A histidine on a loop of a bacterial PadR N-terminal domain-containing protein, a transcription regulator, is the landmark of this binding site. Beside it lie strands bearing valine and threonine, ringed by acidic side chains. An 89-residue minibinder lays its first two helices across this surface.

Target sequence: MAREQFQTLTEPMYYILLSLMEECCGVDIMEKVETISAGRVKVGPGTLYAMLSKFEENHIIVKTAEIGRRKSYVITDLGKEMVEKEYKRLRIMAEDGERYFRKKI

Starting binder: MSEEERRELRANLILKAYRIIRKVKDKEKQWEMLDMLTERIRGGITVEELAILVKELYEAAKRKDPEKMAKILEEMGKKVEERRRAAAQ

Modelled complex:
């Protein structure tokens, strides 16, 4: 089912969903992903629209407008839950690793 | 109402419909109804049609009547498709 397909999020998926915390269209999503990630993550149009299609099929996002060729989306409560779960997972992993890399003296 | 305000209203109505359907206990029916909602959106449901849909879904959900909710979604889909076909001719 959808839950099994999205047990964890890839880095691009994570940032795309963060970009959609407010309603956003495709071109702006690519810009937001790059801005939020401080340039570390860049998503091309083809990859973006493939991911948006999968997210929509699984009710993680909804398409809110289509004006001409411009499609706008926003994250659902299910999508927010998935991002929050991934955020907590990443925080735990980072905390676990900290003791091995921040040794001093 | 400005175009921005109209767009915001449309988005809010879509999210309200989503949230109402998410309260349906039967997960298979819930998933089917979410699929139906997505199809109506892809089919070009208008703000006016969405407002009607949300109102009818809300009333049926208050009565805990998922069969009525599904019927409401089916009938809205028919109306959206009929309007779309008429516009294409």
């Amino acid at each position: 089912m959808a839950r099994e397909q999205f047990q964890t999020l890839t880095e691009p998926m994570y940032y795309i969903l963060l970009s959609l915390m407010e309603e956003c269209c495709g071109v702006d999503i690519m810009e937001k992903v790059e801005t939020i990630s401080a340039g570390r993550v860049k998503v091309g149009p083809g990859t973006l629209y493939a991911m948006l299609s999968k997210f929509e099929e699984n009710h993680i996002i909804v398409k809110t407008a289509e004006i001409g060729r411009r499609k706008s989306y926003v994250i659902t409560d299910l999508g927010k839950e998935m991002v929050e779960k991934e955020y907590k997972r990443l925080r735990i992993m980072a905390e676990d690793g900290e003791r091995y890399f921040r040794k001093k003296i | 109402m400005s175009e921005e305000e109209r767009r915001e209203l449309r988005a809010n109505l879509i999210l309200k419909a989503y949230r109402i359907i998410r309260k349906v206990k039967d997960k298979e029916k819930q998933w089917e109804m979410l699929d139906m909602l997505t199809e109506r959106i892809r089919g070009g449901i208008t703000v006016e049609e969405l407002a009607i849909l949300v109102k009818e879904l809300y009333e049926a959900a208050k009565r805990k009547d998922p069969e009525k909710m599904a019927k409401i979604l089916e009938e809205m889909g028919k109306k959206v498709e009929e309007r779309r076909r008429a516009a294409a001719q």

The histidine is the target's H59, and the binder's second helix gathers around it while the first crosses the strands at target V62, T64 and V74. Every structure here, and every verdict on binding, is computed rather than measured. Each mutant is compared with its parent, the best design so far.

## R10N and I14P

Swapping R10N and I14P into the first helix is expected to hurt. In the parent, R10 hydrogen-bonds to the backbone of target T64, and I14 rests on target V62 and T64. The mutant cannot be placed reliably. Proline tends to break helices and asparagine has less reach than arginine, so either could be responsible.

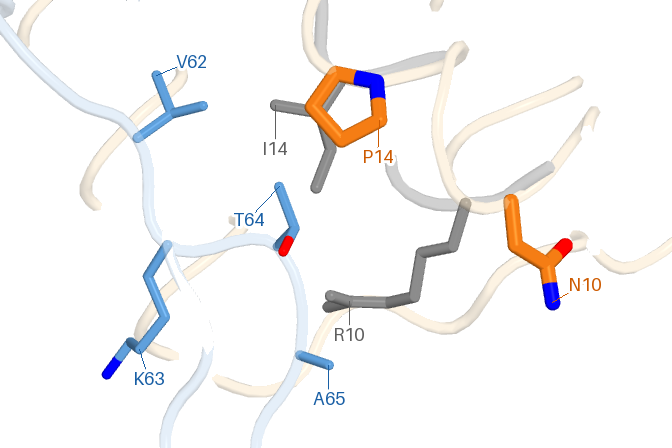
R10N and I14P laid onto the parent's pose near target V62, K63, T64 and A65, with old side chains gray, new ones orange and target residues blue. Only one of the repeated predictions is pictured each time, with dashes for its possible hydrogen bonds; the text goes by what most predictions agree on, which may be fewer bonds.

## R7H and R19K

Together, R7H and R19K leave predicted binding about level, and the parent stays. H7 keeps arginine's contact with target E23, adds a hydrogen bond to it and touches target A65. K19 still meets target D77 but loses the salt bridge. Nearby, binder Y18 trades a hydrogen bond for extra packing.

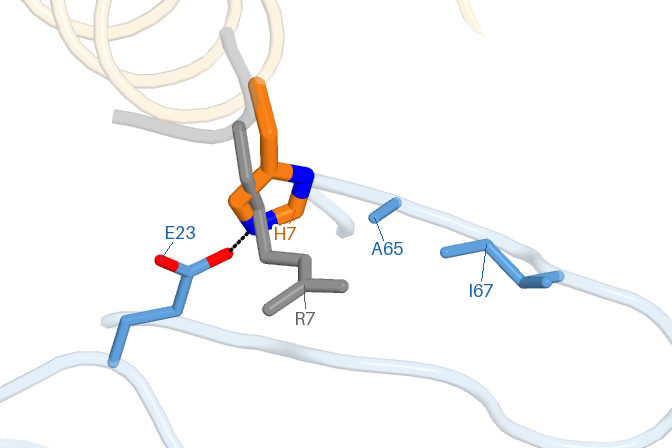
R7H beside target E23, A65 and I67.

## W31F

The predicted effect of W31F, in the second helix, is neutral, and the swap is not kept. Tryptophan lies against target N58 and H59. A smaller ring may serve equally well, though the mutant's pose is too uncertain to tell.

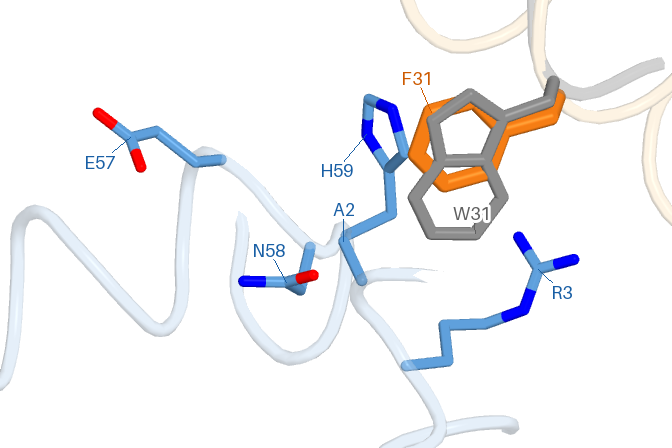
W31F near target E57, N58 and H59.

## I14Y

I14Y makes a poorer predicted binder. Isoleucine fits against V62 and T64 on the target's strand, where a bulky tyrosine may lack room. With no dependable pose for the mutant, crowding remains an inference.

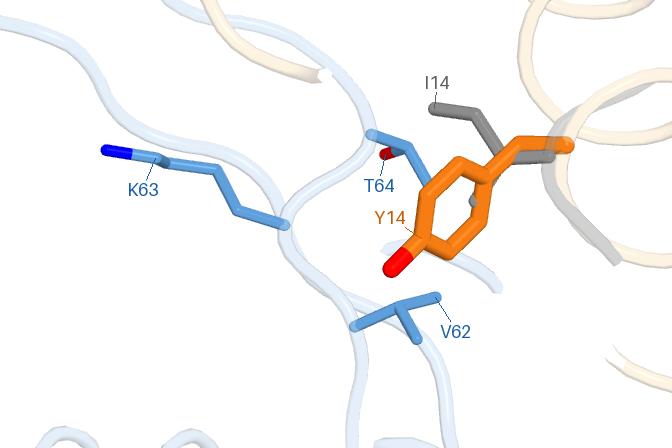
I14Y overlaid on the parent's pose, with target V62, K63 and T64.

## W31Y

With W31Y, predicted binding holds steady and the parent remains. Whether tyrosine takes over tryptophan's contacts with target N58 and H59 is unresolved, but the position does not seem to need tryptophan in particular.

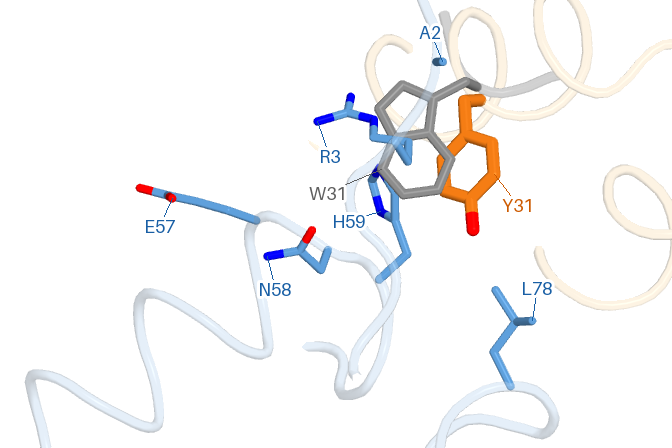
W31Y among target E57, N58, H59 and L78.

## R19K

Alone, R19K is expected to make little difference, and it is set aside. The salt bridge to target D77 again becomes simple contact, while binder Y18 and R22 settle against target H59 and L78, respectively. Either those gains compensate or the bridge contributes little.

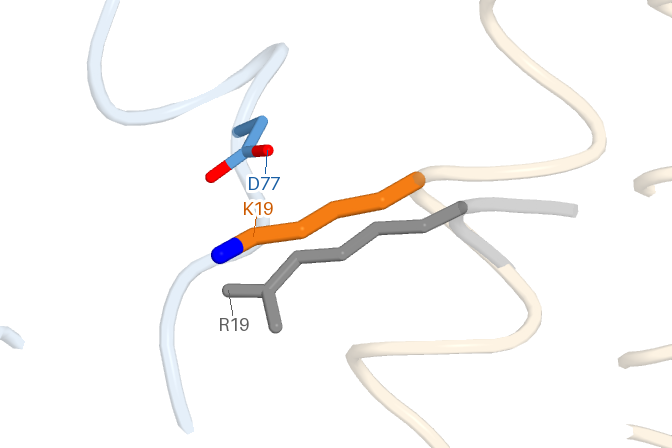
R19K opposite target D77.

## I14Y and T38Y

Combining I14Y with T38Y has a negative predicted effect. The parent's I14 covers the target's strand, while T38, in the second helix, touches target E56 and hydrogen-bonds to H59. No trustworthy pose emerges for the mutant. Since I14Y is unfavorable alone, T38Y's share is unknown.

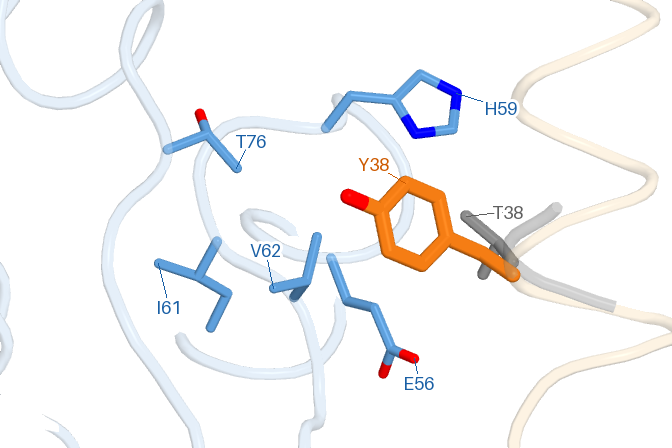
T38Y laid onto the parent's pose near target E56, H59 and V62.

## A11K

A11K is expected to help greatly, and this mutant becomes the parent. Alanine, in the first helix, reaches only target T64, whereas lysine lies along both T64 and E23. Its long side chain probably covers more surface, and its positive charge may suit the glutamate, although no salt bridge is modelled.

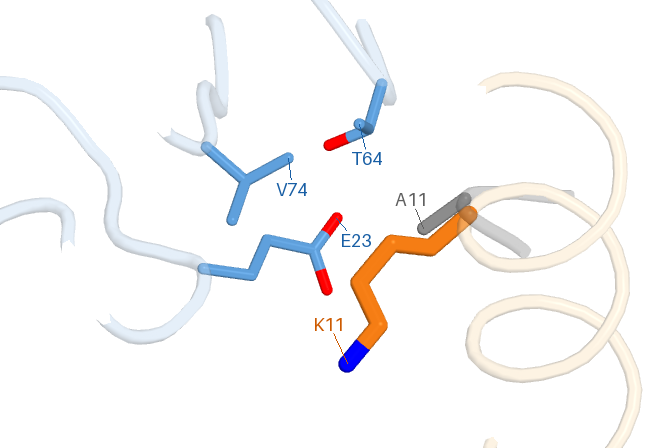
A11K with target E23, T64 and V74.

## T38Q

T38Q yields a better predicted binder and is carried forward. Threonine touches target E56 and hydrogen-bonds to target H59; glutamine instead bonds to the E56 backbone and leans on H59. Its extra reach plausibly allows this arrangement. The change also spreads: binder Y18 gains a hydrogen bond to H59 while losing those to target T76 and L78, and binder I41 leaves target K63.

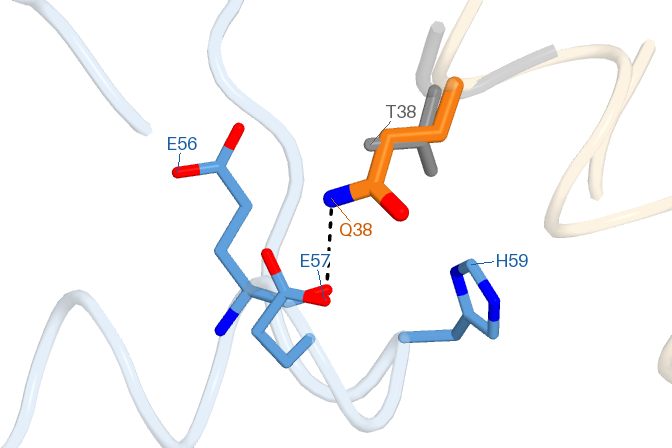
T38Q alongside target E56, E57 and H59.

## I14E and W31F

The predicted effect of I14E with W31F is strongly negative. In the parent, I14 sits on target V62, and W31 on target A2, N58 and H59; the mutant's placement is uncertain. W31F was neutral in an earlier parent, so suspicion falls on I14E, which would press a charge against a nonpolar valine.

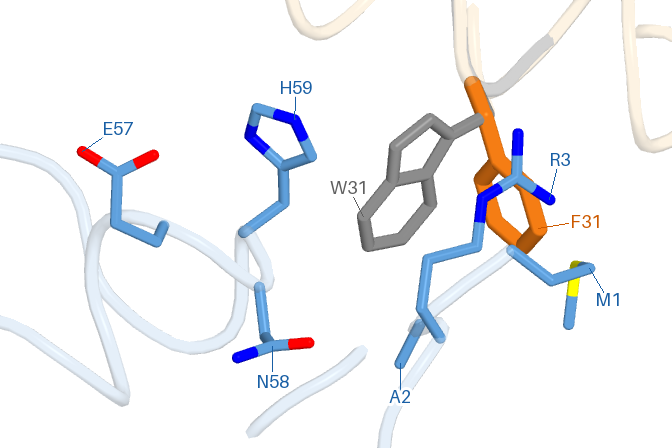
W31F superimposed on the parent's pose, near target A2, N58 and H59.

## E82A

E82A is expected neither to help nor to hurt, and it is not adopted. The position is in the binder's fourth helix, where neither glutamate nor alanine makes lasting contact with the target.

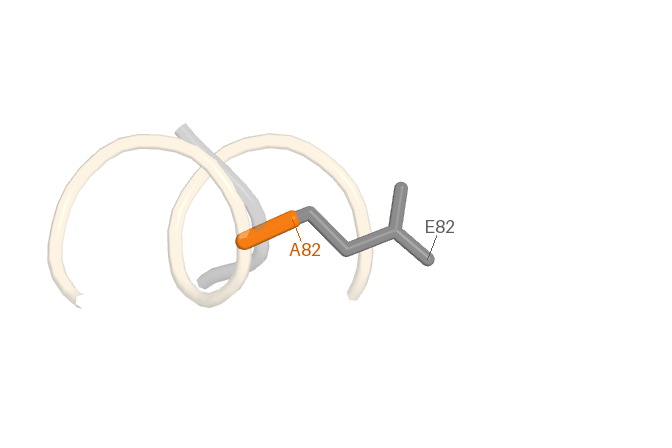
E82A, with no target residue close enough to draw.

## L34K and D35Y

The mutant carrying L34K and D35Y is a far poorer predicted binder. Both second-helix positions face target H59, with leucine against it and aspartate hydrogen-bonded to it. K34 keeps contact, but Y35 only grazes the ring, and binder Y18 also loses its hydrogen bond to H59. The lost bonds or the new positive charge could be to blame; the swaps are not separated here.

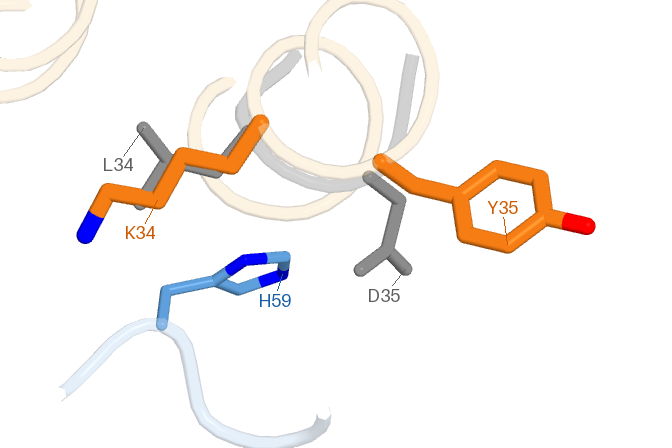
L34K and D35Y around target H59.

## Y18N and W31R

Pairing Y18N with W31R has a positive predicted effect, and both enter the parent. Y18, in the first helix, contacts target H59, V62 and T76, while N18 keeps only T76. R31 gives up target A2 and N58, stays against H59 and hydrogen-bonds to the backbone of target E57.

Arginine may suit this acidic edge, but neither swap can take the credit alone. Binder R7 also loses its bonds to target E23 and S72, and binder Q38 its bond to E56, so the contacts explain the gain poorly.

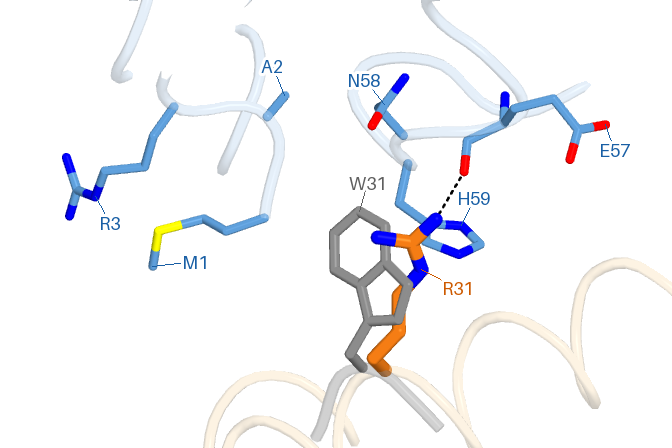
W31R near target A2, E57, N58 and H59.

## D35S

D35S is expected to hurt. Aspartate hydrogen-bonds to target H59, which the shorter, uncharged serine scarcely reaches. Binder Q38 also slips off H59, although binder R7 regains its bonds to target E23 and S72. A carboxylate seems the better partner for this histidine.

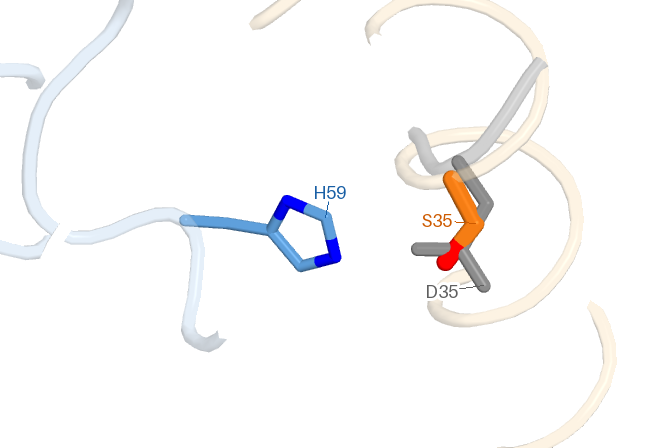
D35S next to target H59.

## R22Q and D35S

R22Q and D35S together make a much poorer predicted binder. R22, in the first helix, lies on target L78 and forms a salt bridge with target E81; glutamine offers only a hydrogen bond to the L78 backbone. Serine does bond to target H59 this time, but binder Q38 loses H59 and binder N18 loses target T76. The larger drop than with D35S alone suggests that R22 matters.

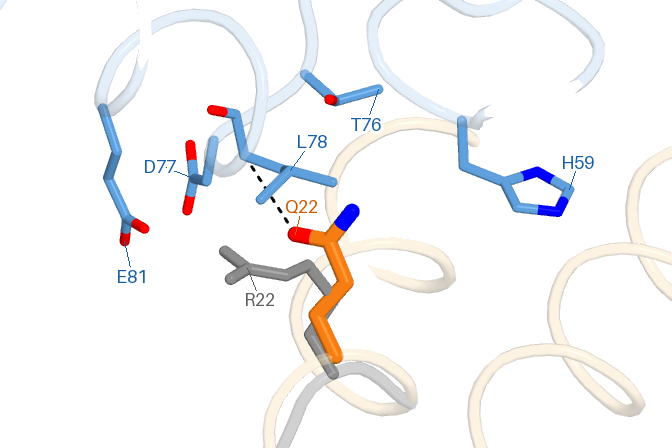
R22Q with target D77, L78 and E81.

## R7F

For R7F, the predicted effect is negative, so the parent stands. Arginine here only brushes target I67, and phenylalanine finds no stable partner. Such sparse contacts do not explain the result.

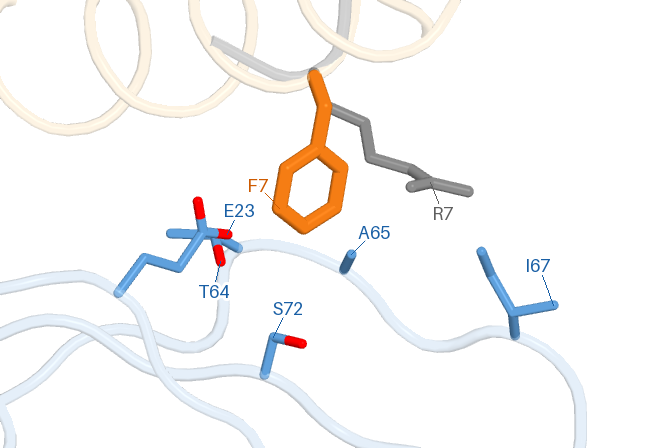
R7F near target E23, I67 and S72.

## What the target wants

The best design carries A11K, Y18N, W31R and T38Q. It is a far better predicted binder than the start, with a confidently modelled interface.

Final binder: MSEEERRELRKNLILKANRIIRKVKDKEKQREMLDMLQERIRGGITVEELAILVKELYEAAKRKDPEKMAKILEEMGKKVEERRRAAAQ

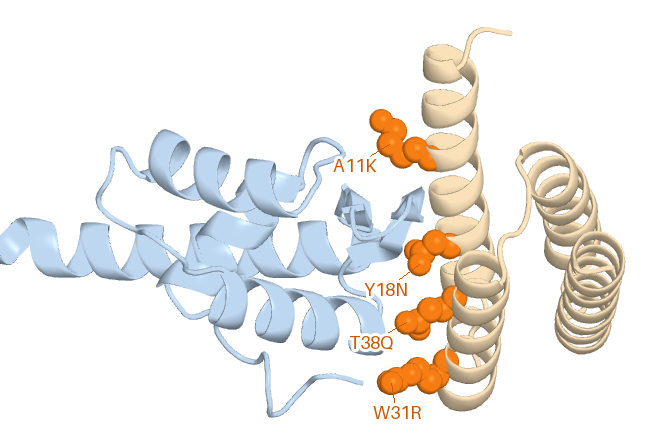
The final complex, with the target pale blue, the binder pale orange and side chains that differ from the start as orange spheres.

Along the binder's first helix, the predictions favor a long, positive side chain at 11, reaching target E23, T64 and V74, and a compact hydrophobic one at 14, over target V62 and T64. Binder R10 and L15 add a backbone hydrogen bond and further packing on the strands. Arginine at 22 appears useful against target L78 and E81, while position 19 accepts arginine or lysine.

On the second helix, they favor surrounding target H59 with leucine at 34, aspartate at 35 and glutamine at 38, plus arginine at 31 when paired with asparagine at 18. In the final model, binder Q38 hydrogen-bonds to target E57, and binder R42 forms salt bridges with target E56 and E57.

The predictions argue against tyrosine at binder position 14, serine at 35 and phenylalanine at 7. Proline or glutamate at 14, glutamine at 22, and lysine at 34 with tyrosine at 35 also look worth avoiding, though that evidence comes only from combined swaps.